# Side-chain edits in an antibody Fv against the protease Prp

The target was the ribosomal processing cysteine protease Prp from Clostridia.

Target sequence: MITVNIVRDKSGFIWQYIVDGHAGYDEAGKDIICAAVTAVAYTGINALMELAGIKSYGLENGYMICSVPTDISPELKEKVSIILETVAVGFKQLELSYGDYVTVLDEEV

Starting Fv, numbered sequentially along each chain: VH: QITLKESGPTLVKPTQTLTLTCTFSGFSEDDEFALDSWIRQPPGKALEWLASIIGDTPANYNPSLKSRLTVTKDTSKNQVVLTMTNMDPVDTATYYCARRHNGALGYWGQGTLVTVSS VL: DIQMTQSPSSLSTSVGDRVTITCRASQDYSDRLAWYQQKPGKAPKLLIYDASNLASGVASRFSGSGSGTDFTFTISSLQPEDVATYFCQQSLFSKFTFGQGTKLEIK

Structure prediction before any mutation:
């Protein structure tokens, strides 16, 4: 089971997403669901670095966290919001297609 | 050789602010990617997660304590710092720092007992 | 939030006996379930991670099983040095939720 958590502030701005676990769809290295989730997660990380200049992420075996400072400028916040809402759409589409293997949680903190 | 060590006061008066420092060593060069946590344990009671932090980003907090907690991480100093405001006798506990490994808390400090005098 | 219900709260048994402790999660978010041993005055020590994986340097008499919401920790043959409190813990993202603990004593 892969679990994705999308974390929003009280204004609805996504400032963090977390991906944890393994799908168990196929063997390690052949698991297309793991590959798809990983591609979405790295797209968010790399888009933040290349398009918004933000380098805040953590990796451990089977664990990925992407985090954004919540006090960034309004102009930068708009760009970050588009990137991270796009990533959230990607994760939610994977949950729709592979709901037995991917769970997406969306929470306000 | 991988170590975490808590330091700070062992006695605090009610209403005061507690500051604890966790110093880490012997870990990988990419400590900015490690998830570190503060956990407390009142005498004879269950462990309670307080906060987790990765790199120099904002921390995630236990919602029931969020208004009283601030956690920061400075990887250049090998430190994670906990600040807890408005201390009360019910906050008397052993405070631990820990680091995630393989999805669990694989590395723990020895803990420091903080007593809040009534 | 996840709540962890651990049972029994205390257990008294004899050296050589099989010990079983159970842990139930309120929700099925993750199989990242860990078991810790804690001796008086000491920090917790990780025994089992990911429900069934033995941590490095941990004796083979310790084992874990389960998935979803129901998890079991077993000591196959209790030794005198196993007197301790045992905790389950589930991690979800950057959050950690602990069971109440089981105090294990020898008769």
């Amino acid at each position: 089971m892969i679990t994705v958590n999308i974390v929003r502030d009280k204004s609805g701005f996504i400032w963090q997403y977390i991906v944890d676990g393994h799908a168990g769809y196929d063997e390690a290295g052949k698991d297309i669901i793991c590959a798809a989730v990983t591609a979405v997660a790295y797209t968010g990380i790399n888009a933040l670095m290349e398009l918004a200049g933000i380098k805040s992420y953590g990796l451990e075996n089977g664990y990925m966290i992407c985090s954004v400072p919540t006090d960034i400028s309004p102009e930068l916040k708009e760009k970050v919001s588009i990137i991270l809402e796009t990533v959230a759409v990607g994760f939610k589409q994977l949950e729709l297609s592979y709901g037995d293997y991917v769970t997406v949680l969306d929470e306000e903190v | 050789q991988i170590t975490l060590k808590e330091s700070g006061p062992t006695l605090v008066k009610p209403t005061q602010t507690l500051t604890l420092t966790c110093t880490f060593s012997g870990f990988s060069e990419d400590d900015e990617f490690a998830l570190d946590s503060w956990i407390r344990q009142p005498p004879g009671k269950a462990l309670e997660w307080l906060a987790s932090i990765i790199g120099d980003t904002p921390a995630n907090y236990n919602p029931s304590l969020k208004s009283r907690l601030t956690v920061t991480k400075d990887t250049s100093k090998n430190q994670v710092v906990l600040t807890m405001t408005n201390m009360d006798p019910v906050d008397t506990a052993t405070y631990y720092c820990a680091r995630r490994h393989n999805g669990a808390l694989g590395y723990w400090g020895q803990g420091t007992l903080v007593t809040v005098s009534s | 939030d996840i709540q962890m219900t651990q049972s029994p709260s205390s257990l008294s048994t004899s050296v050589g006996d099989r010990v079983t402790i159970t842990c139930r999660a309120s929700q099925d978010y993750s199989d990242r379930l860990a078991w810790y041993q804690q001796k008086p005055g000491k920090a917790p020590k990780l025994l089992i991670y990911d429900a069934s994986n033995l941590a490095s340097g941990v004796a083979s008499r310790f084992s874990g099983s389960g998935s979803g919401t129901d998890f079991t920790f077993t000591i196959s043959s209790l030794q005198p040095e196993d007197v301790a409190t045992y905790f389950c813990q589930q991690s979800l993202f950057s959050k950690f939720t602990f069971g109440q603990g089981t105090k294990l004593e020898i008769k």

All structures and binding outcomes described here were computed predictions, not measurements.

## Design 1

Heavy-chain F33Y was combined with light-chain R32L/F93L. Heavy-chain F33 had rested on target Y57 and G58. Light-chain R32 had formed a salt bridge with target D20 and a hydrogen bond to the target G62 backbone, while light-chain F93 had covered target T3, V4, N5, I18 and L105.

In terms of predicted binding, this was a step backward from the starting design, which remained the incumbent. The variant could not be placed reliably on the target. Losing the salt bridge was a plausible cause, but the edits could not be separated.

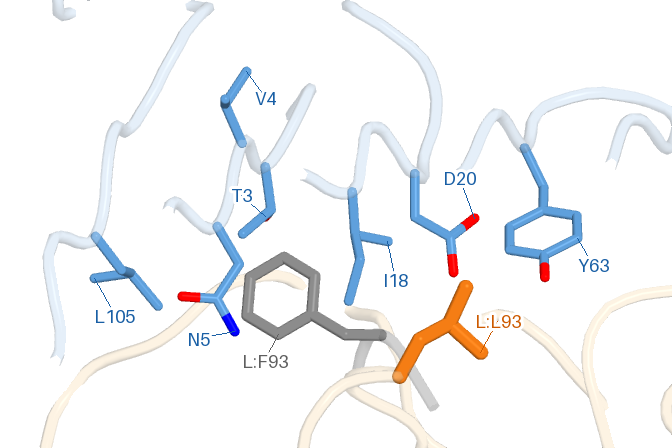
Light-chain F93L with target T3, N5, I18 and L105, showing the old side chain in gray, the new in orange and target residues in blue. The close-ups each come from a single predicted structure, whose polar contacts are dashed; the discussion ignores those that don't recur across predictions.

## Design 2

Light-chain R32L/S94I replaced the arginine paired with target D20 and a serine that had grazed target I18 and Y63.

Modelled binding was greatly diminished, and no dependable binding mode emerged. Leucine offers a carboxylate neither charge nor hydrogen bonds, which may have contributed. The contacts did not explain why the loss exceeded that of design 1.

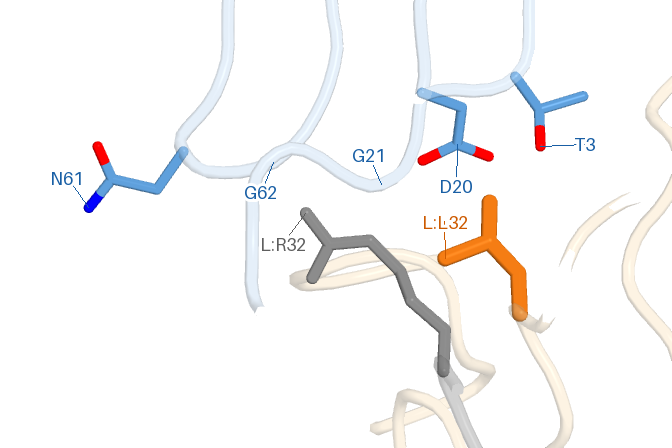
Light-chain R32L with target D20, N61 and G62.

## Design 3

Heavy-chain P58V accompanied light-chain R32S. The proline had lightly touched target V68 and T70, and the arginine had engaged target D20.

The variant was predicted to lose much affinity, and its placement was uncertain. Serine is polar but short and neutral, so it probably could not stand in for arginine. Removing proline may also have loosened CDR-H2.

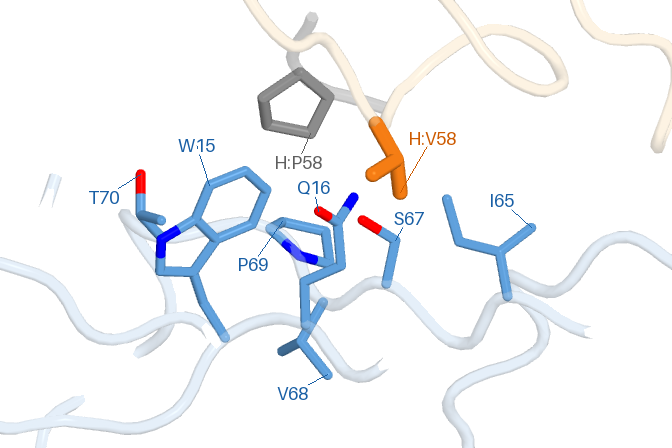
Heavy-chain P58V, laid onto the earlier design's pose, with target W15, V68 and T70.

## Design 4

Heavy-chain I54W enlarged a CDR-H2 residue that had lain against target I65.

With this edit the Fv was predicted to be a tighter partner, and it became the incumbent. Tryptophan kept the contact with target I65. Elsewhere, hydrogen bonds appeared from heavy-chain T57 to target S67 and from heavy-chain K66 to the target V109 backbone. The broad ring may have seated the heavy chain better against the target's strands.

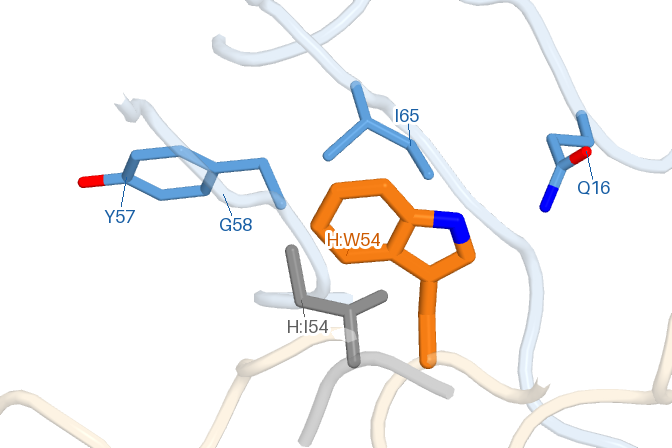
Heavy-chain I54W with target Y57, G58 and I65.

## Design 5

Heavy-chain F33Y was paired with light-chain R32V. In the incumbent, the phenylalanine had contacted target S56, Y57, G58 and I65, while the arginine had bridged to target D20 and hydrogen-bonded to the target N61 backbone.

The expected effect on affinity was strongly detrimental, and the new contacts could not be assigned. Valine cannot form a salt bridge, which suggested the same weakness as in the earlier arginine replacements, although the tyrosine could have shared the blame.

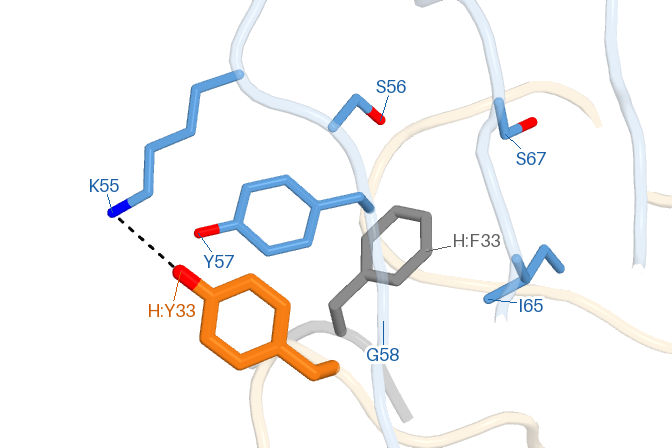
Heavy-chain F33Y with target S56, Y57, G58 and I65.

## Design 6

Heavy-chain W54V/D56N/N60F reworked CDR-H2. The tryptophan had leaned on target I65. The aspartate had only brushed target P69 and T70, as the asparagine had target V7, W15 and Q16.

The computed verdict was destabilizing for binding. Heavy-chain F60 settled against target V7, W15, E107 and V109, but heavy-chain V54 and N56 made only glancing contacts. Heavy-chain T57 gave up target S67 and V68 in favor of target W15. The new aromatic contacts apparently did not repay what the rest of the loop lost.

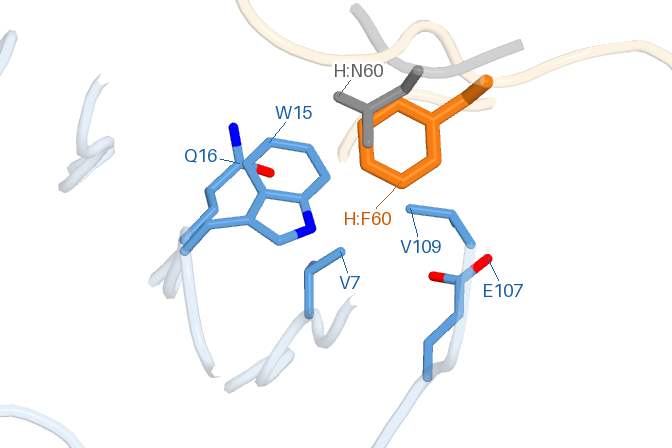
Heavy-chain N60F with target V7, W15, E107 and V109.

## Design 7

Heavy-chain R100W/N102H came with light-chain Y29F. In CDR-H3, the arginine had formed a salt bridge with target E60 and lain on target Y63, and the asparagine had made a backbone hydrogen bond with target E60. The tyrosine had skimmed target T3.

For predicted binding, this was a large step backward from the incumbent. Heavy-chain H102 kept the backbone bond, light-chain F29 still skimmed target T3, and heavy-chain F33 traded target G58 for target K55. Heavy-chain W100 pressed against target E60 and Y63 without pairing the charge. Covering a carboxylate while removing its partner was a likely cost, though no variant isolated it.

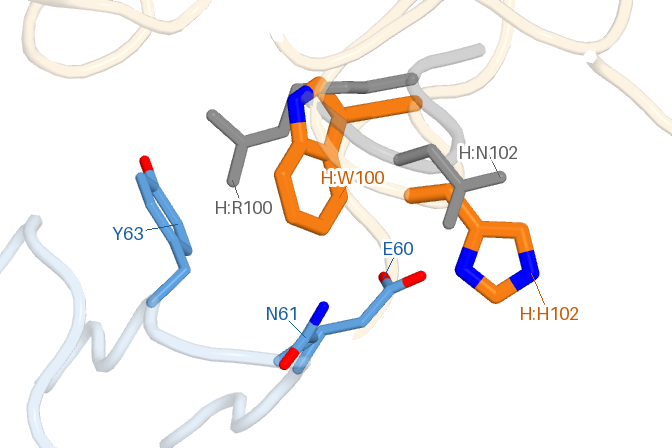
Heavy-chain R100W/N102H with target E60, N61 and Y63.

## Design 8

Heavy-chain F33Y was examined with light-chain F93W/S94R. Heavy-chain F33 had contacted target S56 to G58 and I65. Light-chain F93 had covered target T3 to N5, I18 and L105, while the neighboring serine had just reached target Q16 and I18.

The edits sharply diminished modelled binding and left no trustworthy arrangement of the complex. Two larger side chains may have crowded CDR-L3, but an effect of the heavy-chain tyrosine could not be excluded.

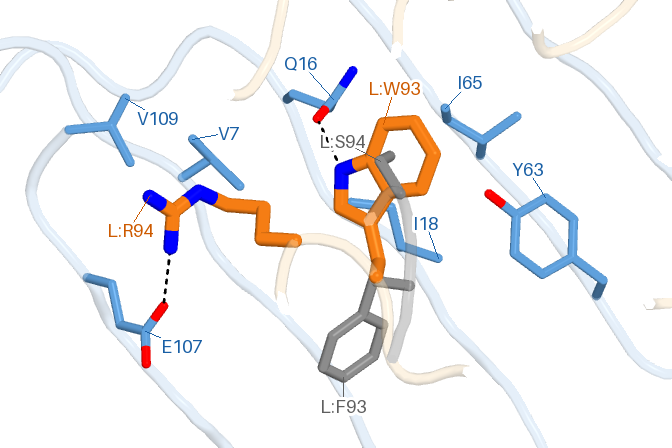
Light-chain F93W/S94R with target Q16, I18, Y63 and E107.

## Design 9

Heavy-chain P58E/G103L joined light-chain R32N. The proline had nestled against target W15 and T70, the glycine had grazed target E60, and the arginine had paired with target D20.

This variant was expected to lose considerable affinity, and its docking was unresolved. Asparagine lacks arginine's reach and charge. A carboxylate beside target W15, or added bulk beside target E60, could also have been costly.

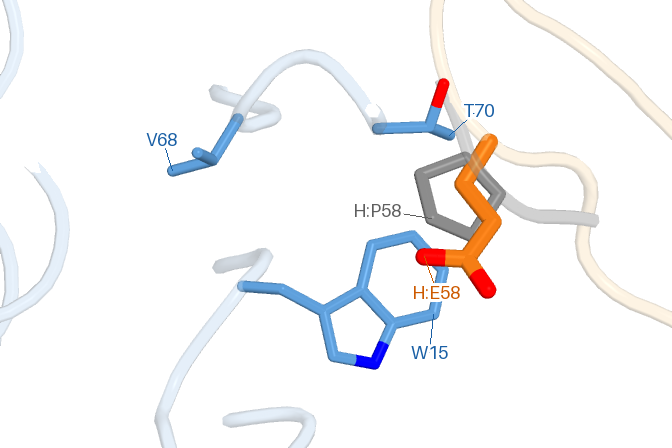
Heavy-chain P58E with target W15, V68 and T70.

## Design 10

Heavy-chain T57H/N60E was combined with light-chain S94Y. The threonine had hydrogen-bonded to target S67 and rested on target V68. The asparagine had marginally touched target V7, W15 and Q16, and the serine target Q16 and I18.

So edited, the Fv was predicted to be a far looser partner, with no reliable orientation. Possible reasons included loss of the threonine hydroxyl, crowding by the new rings, and repulsion between the glutamate and target E107.

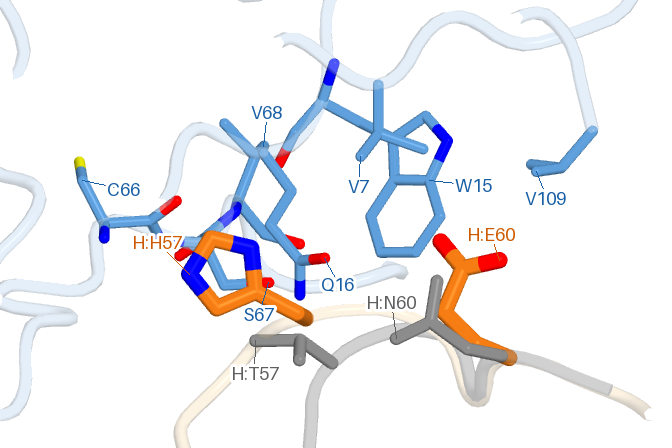
Heavy-chain T57H/N60E, laid onto the earlier design's pose, with target W15, Q16, S67 and V68.

## Design 11

Light-chain F93V alone shortened the side chain that had spanned target T3, V4, N5, I18 and L105.

The computed effect on affinity was severely detrimental. Valine retained only target N5 and I18, and the hydrogen bond from heavy-chain T57 to target S67 disappeared. A small branched side chain seemed to surrender much of the ring's coverage while offering nothing in exchange.

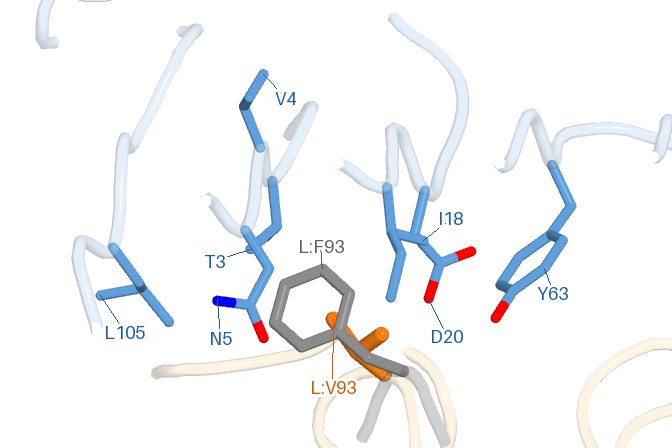
Light-chain F93V with target T3, V4, N5, I18 and L105.

## Design 12

Heavy-chain D56T changed a CDR-H2 residue that had scarcely met target P69 and T70.

The edit was predicted to be strongly destabilizing for binding. Threonine made no consistent contact with the target. So small a change in contacts did not explain the loss, and the aspartate may instead have supported the loop's shape.

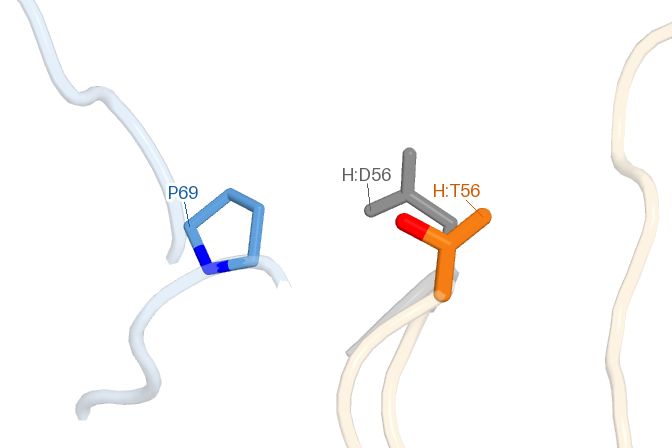
Heavy-chain D56T with target P69.

## Design 13

Heavy-chain W54Y was paired with light-chain S30N. The tryptophan had lain on target I65, whereas the serine had lacked any lasting target contact.

In terms of predicted binding, the pair was an improvement over the incumbent, and both edits were carried forward. Heavy-chain Y54 rested on target Y57, G58 and I65 and hydrogen-bonded to the backbone of the first two. Light-chain N30 just reached target D20. Tyrosine plausibly suited a site where exposed backbone adjoined a hydrophobic side chain, although this comparison could not divide the credit.

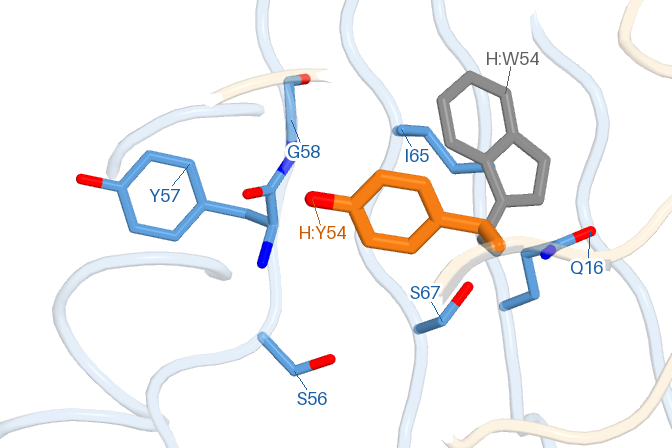
Heavy-chain W54Y with target Y57, G58 and I65.

## Design 14

Heavy-chain Y54W replaced the tyrosine that had bonded to the backbone of target Y57 and G58, leaving light-chain N30 in place.

Modelled binding was diminished, so design 13 remained the incumbent. Tryptophan covered target Y57, G58 and I65 but made neither hydrogen bond. Bonds from heavy-chain K66 to target V109 and from light-chain F93 to target Y63 also vanished, although light-chain R32 and F93 gained contact with target Y63 and D20, respectively. In this background tyrosine was preferred, probably for its hydroxyl.

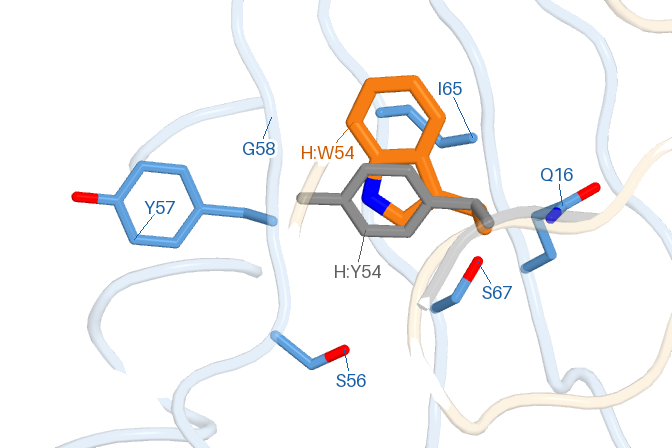
Heavy-chain Y54W with target Y57, G58 and I65.

## Design 15

Heavy-chain Y54W was combined with light-chain F93G/S94N. The tyrosine had engaged target Y57, G58 and I65. The phenylalanine had covered target T3 to N5 and I18, with a backbone hydrogen bond to target Y63, and the serine had brushed target I18 and Y63.

The variant was predicted to gain affinity and became the incumbent. Light-chain G93 made a backbone hydrogen bond with target N5, while light-chain N94 lay on target I18 and hydrogen-bonded to target Y63. Heavy-chain W54 spread across target S56 to G58, I65 and S67. Heavy-chain R100 added a hydrogen bond to target Y63, heavy-chain K66 settled onto target V109, and light-chain Y29 met target L105.

Glycine may have let CDR-L3 fit closer to the target's strands in a way that valine could not, with neighbors taking over part of the ring's surface. Because heavy-chain Y54W alone had been unfavorable, the gain appeared to require one or both light-chain edits.

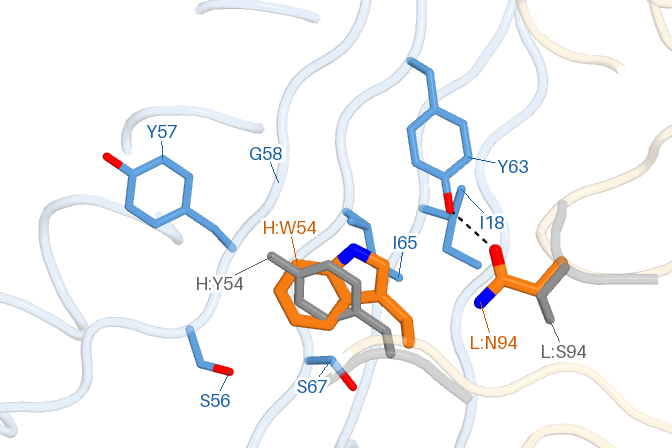
Heavy-chain Y54W and light-chain S94N with target I18, Y57, G58, Y63 and I65.

## The resulting Fv

Design 15 was the best overall, with predicted binding far better than that of the start. It carried heavy-chain I54W and light-chain S30N/F93G/S94N, and its interface was modelled with confidence.

Final sequence: VH: QITLKESGPTLVKPTQTLTLTCTFSGFSEDDEFALDSWIRQPPGKALEWLASIWGDTPANYNPSLKSRLTVTKDTSKNQVVLTMTNMDPVDTATYYCARRHNGALGYWGQGTLVTVSS VL: DIQMTQSPSSLSTSVGDRVTITCRASQDYNDRLAWYQQKPGKAPKLLIYDASNLASGVASRFSGSGSGTDFTFTISSLQPEDVATYFCQQSLGNKFTFGQGTKLEIK

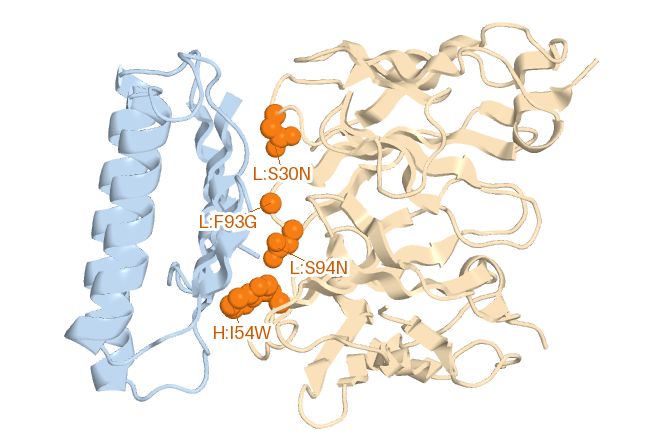
The whole final complex, with the target in pale blue, the binder in pale orange and the side chains that differ from the start as orange spheres.

## What the target wanted from a binder

The predictions favored positive side chains opposite the target's acids: light-chain R32 at target D20, heavy-chain R100 at target E60, and the never-edited light-chain K95 at target E107. Every design that replaced either arginine fared worse, although each carried other edits.

In CDR-H2, they favored a large aromatic residue at heavy-chain position 54 over target I65, with tyrosine preferred in a direct comparison and tryptophan present in the best combination. Beside it, heavy-chain T57 supplied a hydrogen bond to target S67, and heavy-chain P58 a compact ring against target W15. In CDR-L3, they favored either phenylalanine at light-chain position 93 or, in the best design, glycine followed by asparagine, hydrogen-bonding to target N5 and Y63.

The clearest edits to avoid were light-chain F93V and heavy-chain D56T, each predicted to be very costly alone. Heavy-chain F33Y and bulky residues at light-chain position 94 appeared only in unfavorable combinations, so the predictions argued against them less firmly.